The site on Arabidopsis thaliana RRP4, a subunit of the RNA exosome, posed a mixed chemical problem. Its helices, strands and loops set nonpolar side chains among charges of both signs and exposed backbone groups, so a binder had to cover greasy surface while accommodating its polar neighbors.

The target sequence was: MVMRKLQLPLSQTQKVRFERAIERLQSLSSSANSDASVIVTDSIPVNHDDAFLKGHGTSEVDGELLATVCGVVERVDKLVYVRTLRARYKPEVGDIVVGRVIEVAQKRWRVELNFNQDGVLMLSSMNMPDGIQRRRTSVDELNMRNIFVEHDVVCAEVRNFQHDGSLQLQARSQKYGKLEKGQLLKVDPYLVKRSKHHFHYVESLGIDLIIGCNGFIWVGEHVEVRDPMAIDDQKDEEMISSSSTGKEQSHIPLETRQTICRIGNAIRVLSNLGFTVTLEVIMETVNLSNSKNIDIHDMLGSEFHVVVAENEAERRRTKRKK

The starting binder was a 122-residue nanobody: QVQLVESGGGLVQAGGSLRLSCAASGRTFSYYGMAWFRRAPGKEREFVAAITWSGDSTFYTDSVKGRFTISRDHAKNTVSLQMNSLRPEDTAVYYCAAQSYYLEDYSEYDYWGQGTRVTVSA

Here is the predicted structure of the unmutated complex.
């Protein structure tokens, strides 16, 4: 499934290695759980002794349950169905999401999230931890472009569903807001699992990683979050307004840019292979690229995709042996 | 390192079309952020068009929107600029540029081609 979209030029030996790794992964997954990816005509394992109900994306041929669409096999009681890989983001209240601003409107921004409708971030929903207000004036509305403009990448939380089907977003914590000095990566939402921790700081590399529930992932230079609970003997005499109009944004240290790009390419490779994207797997893929002395720009080549698939098959085999 | 080589420039009458091509050599470059810039006689180099490394987003300066199309071919390691409805003010040397370490808010380009001349006669 993913391989057809990749159109990677594989040598004969690379094809054999890759197919072997994929077969191992499929064998390991078919005995395990509902997260197994399938492509059209893949066999879906079922207990012959138990009754089961055929759901969406399945068909029974000669006593064998086959996938009729590409996706992830899910099992609910006796029902077996395939959730398609191209399924759009299915929001839940409280989800951490990453998105791109597509419109600056009156008192609000519209944000693209890979959902049926845009996300809506109201001016009043920003930096208002208790609802007590900042006075919103015509000047504040005119200054909205100083906060976000079209194409900016933002992190926010799903607050509610609007009557018209759009998502109401909020950014009432310092960890939300505009994301700078990094990359936005878009993976299919099924590759991301909801967890308690979507914000990650890779301290050894000085990198922030935000894994949005919508499959949008941010990798960027670490931004220190000011902790209001810290002892405040450093008075904030400053508020020195740096020119926040993008002047500093064009200069990022080379080592930091290289690190961000290597992590981003690891995510791209994992996404291309259809693997669940977690901090652990991302960093293992990065480490693998370094141990194989693979240049950042070669990470998207055929050999590294094969190497990553082989490594994942070995990692899962080792876990199963326990 | 990457070397960028432009081709496809030439002389064309107003209203005509040209297709510029930029090939990367020396190293695979298919997944870099790519852009076209131009420098008209007596003017500073200006942005024309850009395409993200995945090819899923394109950006254009206002004066060329609807007339120019940037595209890329990952298999050939090339990026192209289709220029339609050319005007005399489009006369310039056109440069291909690349960002080797692409970031969303990073606007500097690390590699530049030598340029290809486009002349649009009235």
């Amino acid at each position: 499934m993913v391989m057809r979209k990749l159109q990677l030029p594989l040598s004969q030996t690379q094809k054999v290695r890759f197919e072997r790794a994929i077969e191992r992964l499929q064998s390991l997954s078919s005995s395990a759980n509902s997260d197994a990816s399938v492509i059209v005509t893949d066999s879906i394992p079922v207990n012959h002794d138990d009754a089961f109900l055929k759901g969406h994306g399945t068909s029974e041929v000669d006593g064998e349950l086959l996938a009729t669409v590409c996706g992830v096999v899910e099992r609910v009681d006796k029902l077996v169905y395939v959730r398609t890989l191209r399924a759009r983001y299915k929001p839940e209240v409280g989800d951490i999401v990453v998105g791109r601003v597509i419109e600056v409107a009156q008192k609000r921004w519209r944000v693209e999230l890979n959902f049926n409708q845009d996300g809506v971030l109201m001016l009043s929903s920003m930096n208002m931890p208790d609802g007590i207000q900042r006075r919103r004036t015509s000047v504040d509305e005119l200054n909205m472009r100083n906060i976000f403009v079209e194409h900016d990448v933002v992190c926010a939380e799903v607050r509610n569903f609007q009557h018209d089907g759009s998502l109401q977003l909020q950014a009432r914590s310092q960890k939300y807001g505009k994301l700078e000095k990094g990359q936005l990566l878009k993976v299919d939402p099924y590759l991301v699992k909801r967890s308690k921790h979507h914000f990650h700081y890779v301290e050894s590399l000085g990198i922030d990683l935000i894994i949005g529930c919508n499959g949008f992932i941010w990798v960027g230079e670490h931004v220190e979050v000011r902790d209001p609970m810290a002892i405040d003997d450093q008075k904030d005499e400053e508020m020195i307004s740096s020119s926040s109009t993008g002047k500093e944004q064009s200069h990022i240290p080379l080592e930091t840019r290289q690190t961000i790009c290597r992590i981003g390419n690891a995510i791209r490779v994992l996404s291309n292979l259809g693997f669940t994207v977690t901090l652990e797997v991302i960093m293992e893929t990065v480490n693998l690229s370094n141990s194989k002395n693979i240049d950042i720009h070669d990470m998207l080549g055929s050999e590294f995709h094969v190497v990553v698939a082989e490594n994942e098959a070995e990692r899962r085999r080792t876990k199963r042996k326990k | 390192q990457v070397q960028l080589v432009e081709s496809g420039g030439g002389l064309v009458q107003a209203g005509g079309s040209l297709r510029l091509s930029c090939a990367a050599s020396g190293r695979t470059f298919s997944y870099y952020g790519m852009a076209w810039f131009r420098r008209a006689p007596g003017k500073e180099r200006e942005f024309v068009a850009a395409i993200t490394w995945s090819g899923d987003s394109t950006f254009y300066t206002d004066s060329v929107k609807g007339r120019f199309t940037i595209s890329r071919d990952h298999a050939k390691n090339t990026v192209s600029l289709q220029m339609n409805s050319l005007r005399p003010e489009d006369t310039a040397v056109y440069y291909c540029a690349a960002q080797s370490y692409y970031l969303e808010d990073y606007s500097e380009y690390d590699y530049w081609g030598q340029g290809t001349r486009v002349t649009v006669s009235a």

Residues were numbered sequentially along each chain, not by an antibody scheme. The binder's CDR3 lay against the target's helix around Arg257 and strand around Gly182, with CDR1 near target His297 and CDR2 reaching target His151. Each mutant was compared with its parent, the best design up to that point. All structures and changes in binding were computed, and none was confirmed by measurement.

## Mutant 1: positions 102, 104 and 105

With tryptophan in place of Tyr102, phenylalanine in place of Glu104 and serine in place of Asp105, the binder was predicted, with some doubt, to associate less readily than the parent, which was kept. Trp102 preserved a backbone hydrogen bond to target Gln183. Phe104 gave up a salt bridge to target Arg100 and lay against His151, Asp152, Val153 and Trp218. Ser105 removed a like charge beside target Glu180 but lost a hydrogen bond to the Lys181 backbone. The effects of these exchanges could not be separated.

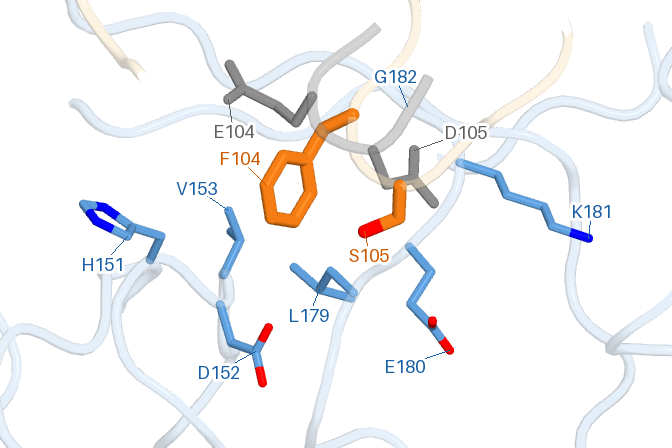
Phenylalanine in place of Glu104 and serine in place of Asp105, with old side chains gray, new ones orange and target residues, including His151, Val153 and Glu180, blue. In every panel, a dashed line is a polar contact in that particular model; some don't hold up in repeat predictions, and the text doesn't count them.

## Mutant 2: positions 100 and 102

With proline in place of Ser100 and tryptophan in place of Tyr102, predicted binding worsened greatly, and the pair was dropped. The original residues had made backbone hydrogen bonds to target His297 and Gln183, respectively. The mutant could not be placed reliably on the target, so its contacts offered no explanation.

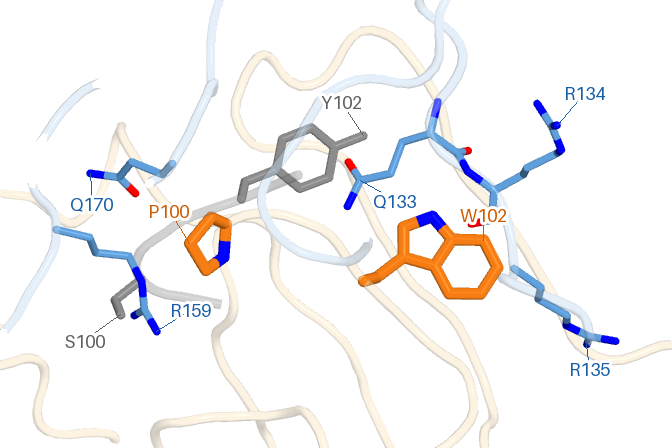
Proline in place of Ser100 and tryptophan in place of Tyr102, with the parent overlaid on the mutant's pose near target Gln133, Arg134, Arg135, Arg159 and Gln170.

## Mutant 3: positions 102, 104 and 105

The mutant with tryptophan in place of Tyr102, phenylalanine in place of Glu104 and threonine in place of Asp105 was modelled as a slightly weaker binder and was set aside. Thr105 kept the hydrogen bond to the target's Lys181 backbone, but Trp102 only grazed Gln183. Phe104 met target Val153 and Trp218, again without the salt bridge, and binder Tyr101 lost its hydrogen bond to target Gln258. Together, the polar losses may have outweighed the new packing.

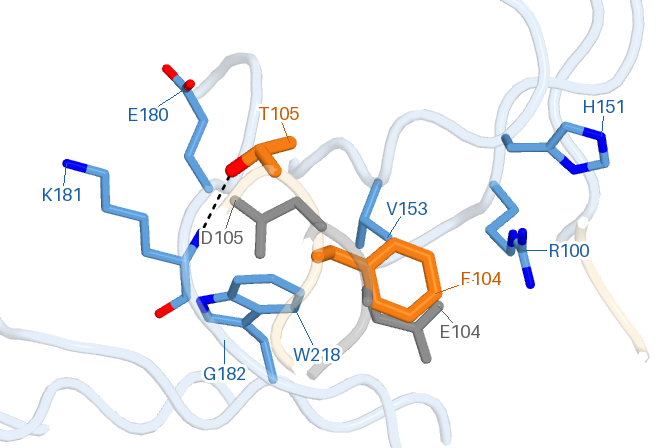
Phenylalanine in place of Glu104 and threonine in place of Asp105, with target Arg100, Val153, Lys181 and Trp218.

## Mutant 4: position 102

With phenylalanine in place of Tyr102, computed recognition of the target was slightly better, and this mutant became the parent. The hydrogen bond to target Gln183 survived, since it came from the binder's backbone. The hydroxyl thus appeared dispensable, although no changed contact explained the gain.

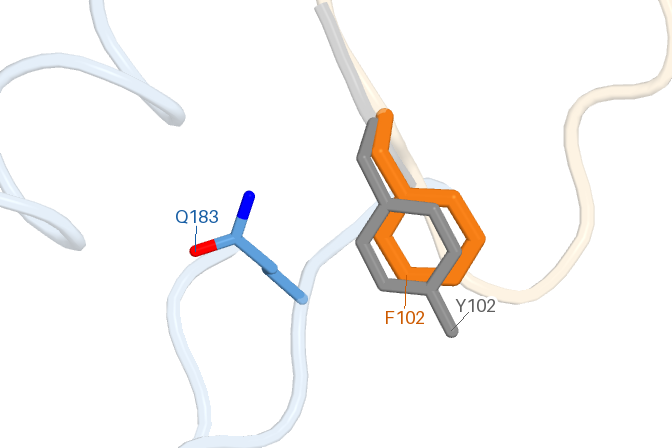
Phenylalanine in place of Tyr102, beside target Gln183.

## Mutant 5: positions 59 and 105

Tyrosine in place of Phe59 and glycine in place of Asp105 gave a mutant expected to associate slightly less readily, so the parent stayed. Tyr59 still rested on target His151 and added a hydrogen bond to Arg100. Gly105 exchanged contacts with target Glu180 and Lys181 for a backbone hydrogen bond to Gln249. Other bonds formed too, but those from binder Ser100 to target His297 and binder Glu104 to target Leu184 disappeared, perhaps offsetting the relief of charge repulsion.

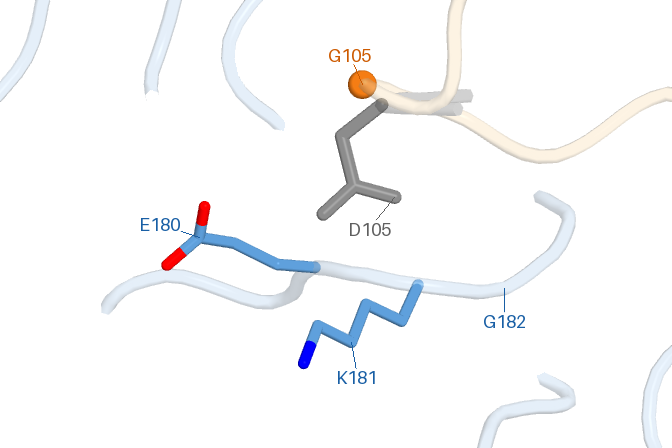
Glycine in place of Asp105, with target Glu180, Lys181 and Gly182.

## Mutant 6: positions 53, 59, 100 and 105

With aspartate in place of Trp53, tyrosine in place of Phe59, proline in place of Ser100 and glycine in place of Asp105, predicted binding improved greatly. All four substitutions were carried forward.

The pose shifted. Asp53 abandoned the tryptophan's contacts with target Arg268 and Leu300, while Tyr59 stayed on His151. Where serine had bonded to target His297, Pro100 lay against Leu254 and made a backbone hydrogen bond to Arg257. Gly105 only brushed target Glu180 and Lys181, with no charge to repel the former. Binder Tyr31 left target Leu300 to form hydrogen bonds with Asn265 and the Ile296 backbone.

Proline restricts a backbone and glycine frees it, so the loop may have settled differently once the bulky tryptophan was gone. No single substitution could be credited, and three had already appeared in less favorable combinations.

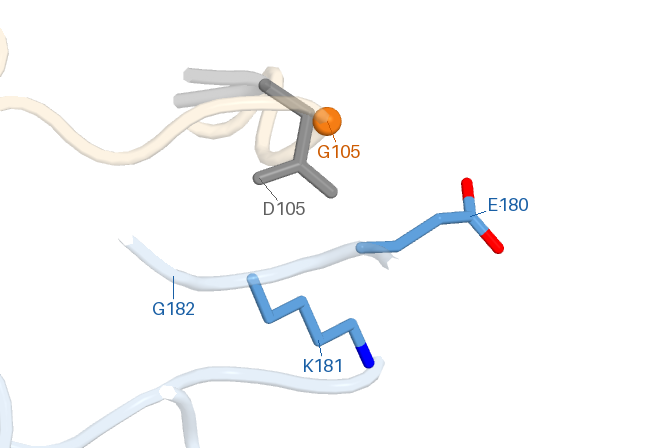
Glycine in place of Asp105, near target Glu180, Lys181 and Gly182.

## Mutant 7: positions 56 and 57

The mutant with glutamate in place of Asp56 and tyrosine in place of Ser57 was about equal to the parent in modelled binding and was not adopted. Neither original residue had touched the target steadily. Glu56 just reached target Lys186, while Tyr57 lay against Arg100 and His151 and hydrogen-bonded to the arginine. Binder Arg27, however, lost salt bridges to target Asp295 and Asp298, possibly cancelling the gain.

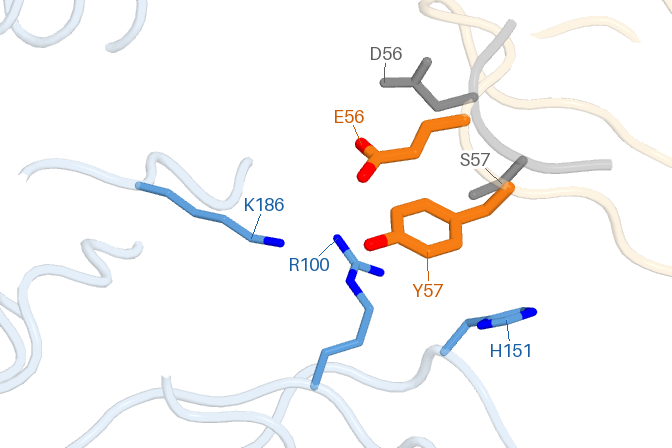
Glutamate in place of Asp56 and tyrosine in place of Ser57, with target Arg100, His151 and Lys186.

## Mutant 8: position 59

With serine in place of Tyr59, predicted recognition was poorer, and tyrosine was retained. The short side chain lost contact with target His151, and binder Tyr31 moved from target Asn265 and Ile296 to Arg268 and Leu300. Since both phenylalanine and tyrosine had reached His151, the ring seemed to supply what a hydroxyl alone could not.

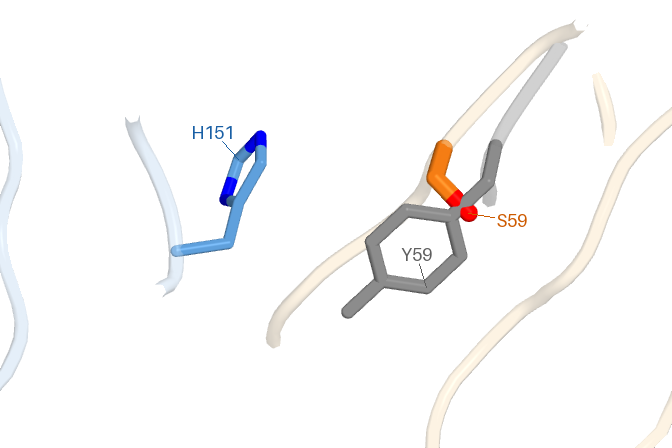
Serine in place of Tyr59, with target His151.

## Mutant 9: positions 31, 53 and 104

With glutamate in place of Tyr31, tryptophan in place of Asp53 and phenylalanine in place of Glu104, the binder was computed to associate far less readily, and the parent stood. Glu31 lost the tyrosine's packing and hydrogen bonds and brought negative charge close to target Asp295. Trp53 met target His297, Phe104 forfeited the salt bridge to target Arg100, and binder Arg27 lost both of its own. Replacing a well-seated ring with an acid beside another acid was a plausible cause, though it was not tested alone.

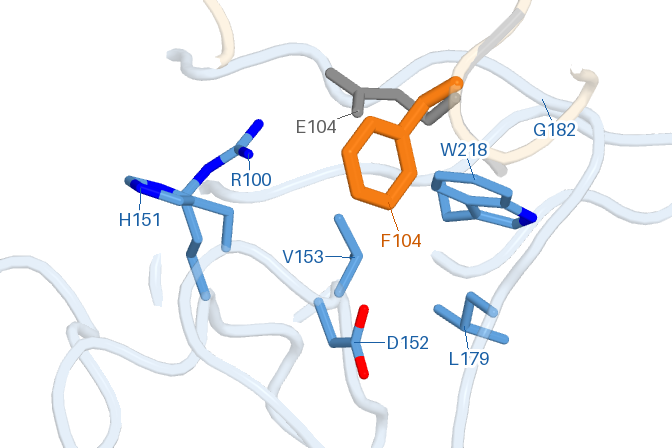
Phenylalanine in place of Glu104, with target Arg100, Asp152, Val153 and Trp218.

## Mutant 10: position 111

With serine in place of Tyr111, predicted binding held, and the parent was left unchanged. Neither side chain made steady contact with the target, which probably explained why this ring could be spared.

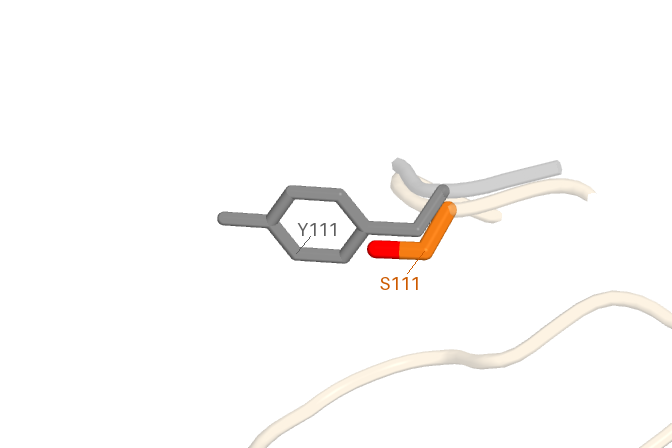
Serine in place of Tyr111, with no target residue near enough to be drawn.

## Mutant 11: position 57

The mutant with tyrosine in place of Ser57 was modelled as a slightly stronger binder and became the parent. Where serine had found no steady partner, the ring lay against target Arg100 and His151, with a hydrogen bond to Arg100. Tyrosine suits such a spot because it offers both a flat face and a polar tip. Comparison with mutant 7 suggested that Glu56 had masked this small benefit.

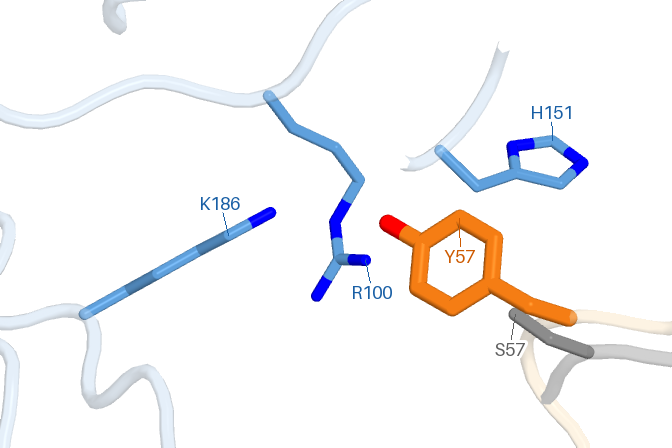
Tyrosine in place of Ser57, with target Arg100, His151 and Lys186.

## Mutant 12: position 104

With phenylalanine in place of Glu104, computed recognition was intact but no better, so glutamate stayed. The ring traded the salt bridge with target Arg100 for contact with Val153 and Leu184. Both residues touched target Trp218 and made backbone hydrogen bonds with Lys181 and Gly182. In this parent, nonpolar packing apparently compensated for the lost charge pair.

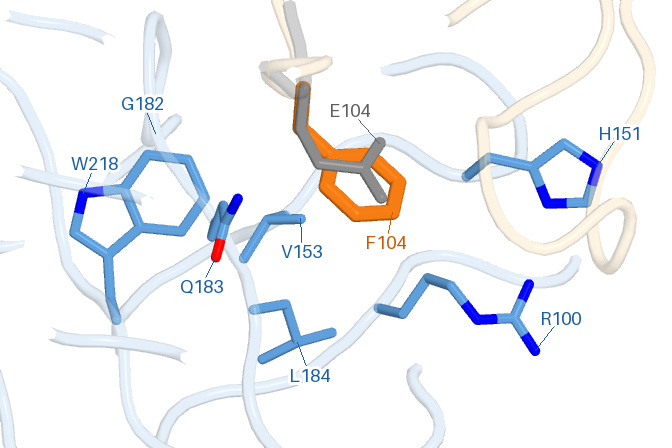
Phenylalanine in place of Glu104, with target Arg100, Val153, Leu184 and Trp218.

## Mutant 13: position 100

Alanine in place of Pro100 gave a mutant expected to associate about as readily as the parent, which was retained. Alanine lost contact with target Leu254 but kept the backbone hydrogen bond to Arg257. The proline ring therefore seemed unnecessary for maintaining this interface.

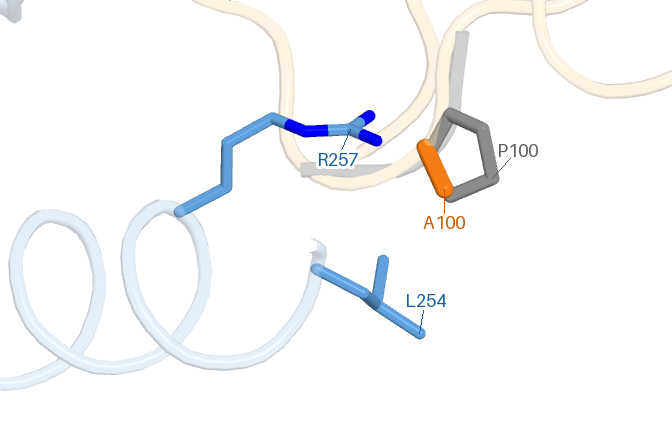
Alanine in place of Pro100, with target Leu254 and Arg257.

## Mutant 14: position 52

With serine in place of Thr52, predicted binding worsened, and threonine was kept. Neither residue touched the target steadily, so direct contacts gave no explanation. Among other changes, binder Tyr31 lost its packing against target Ile296, and binder Pro100 its bond to target Arg257. Threonine's methyl group may have helped to support the loops from within.

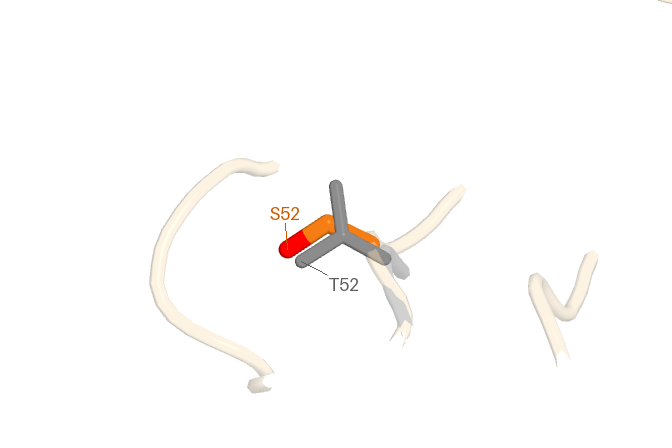
Serine in place of Thr52, with no target residue close enough to appear.

## Mutant 15: positions 27 and 108

The mutant with asparagine in place of Arg27 and glutamine in place of Glu108 was essentially no different from the parent in modelled binding and was not adopted. Asn27 gave up the salt bridge to target Asp295 and made a backbone hydrogen bond to His297. Gln108 bonded to the target's Lys247 backbone, whereas glutamate had lacked a steady partner. The polar gains and losses appeared to balance.

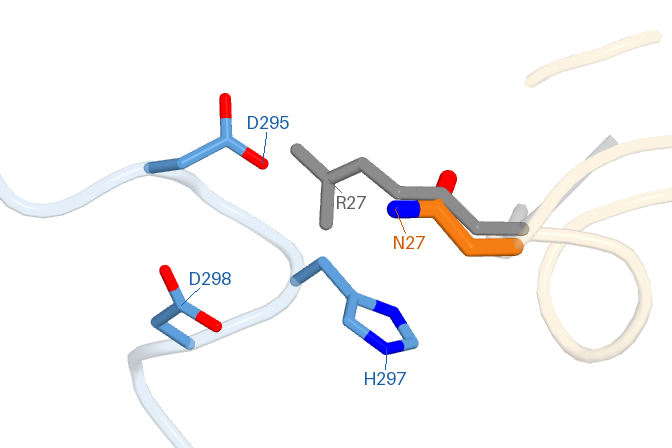
Asparagine in place of Arg27, with target Asp295, His297 and Asp298.

## What the predictions favored

The best design was mutant 11, which had a confidently modelled interface and was predicted to bind far better than the starting nanobody. Its new residues were Asp53, Tyr57, Tyr59, Pro100, Phe102 and Gly105.

Its sequence was: QVQLVESGGGLVQAGGSLRLSCAASGRTFSYYGMAWFRRAPGKEREFVAAITDSGDYTYYTDSVKGRFTISRDHAKNTVSLQMNSLRPEDTAVYYCAAQPYFLEGYSEYDYWGQGTRVTVSA

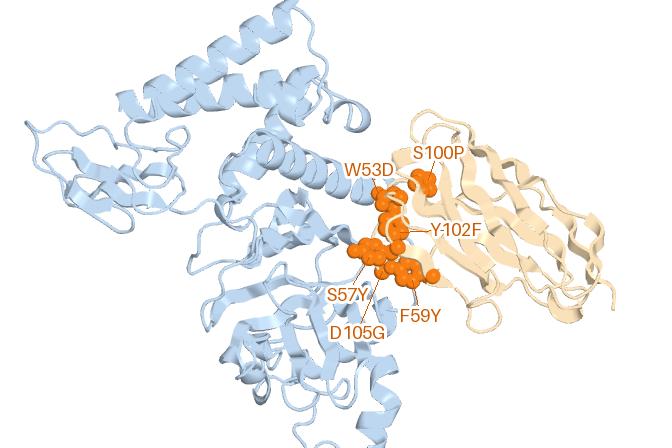
The whole final complex, with the target pale blue, the binder pale orange and the side chains that differ from the start as orange spheres.

CDR3 carried the center of the modelled interface. Its Tyr101, Leu103 and Tyr106, which were never varied, covered the target around Ile252, Leu254 and Arg257. Binder position 104 paired its backbone with target Lys181 and Gly182 and accepted glutamate or phenylalanine, while position 100 accepted proline or alanine. Phenylalanine was slightly preferred to tyrosine at 102, and Asp53 and Gly105 were favored only as part of a combination.

Around this center, the predictions favored aromatic side chains: Tyr57 and Tyr59 against the target's Arg100 and His151 patch, and probably Tyr31 against target Asn265 and Ile296. They argued against serine at binder positions 52 and 59 and, on the evidence of combined substitutions only, against tryptophan at 102 and an acid at 31 beside target Asp295.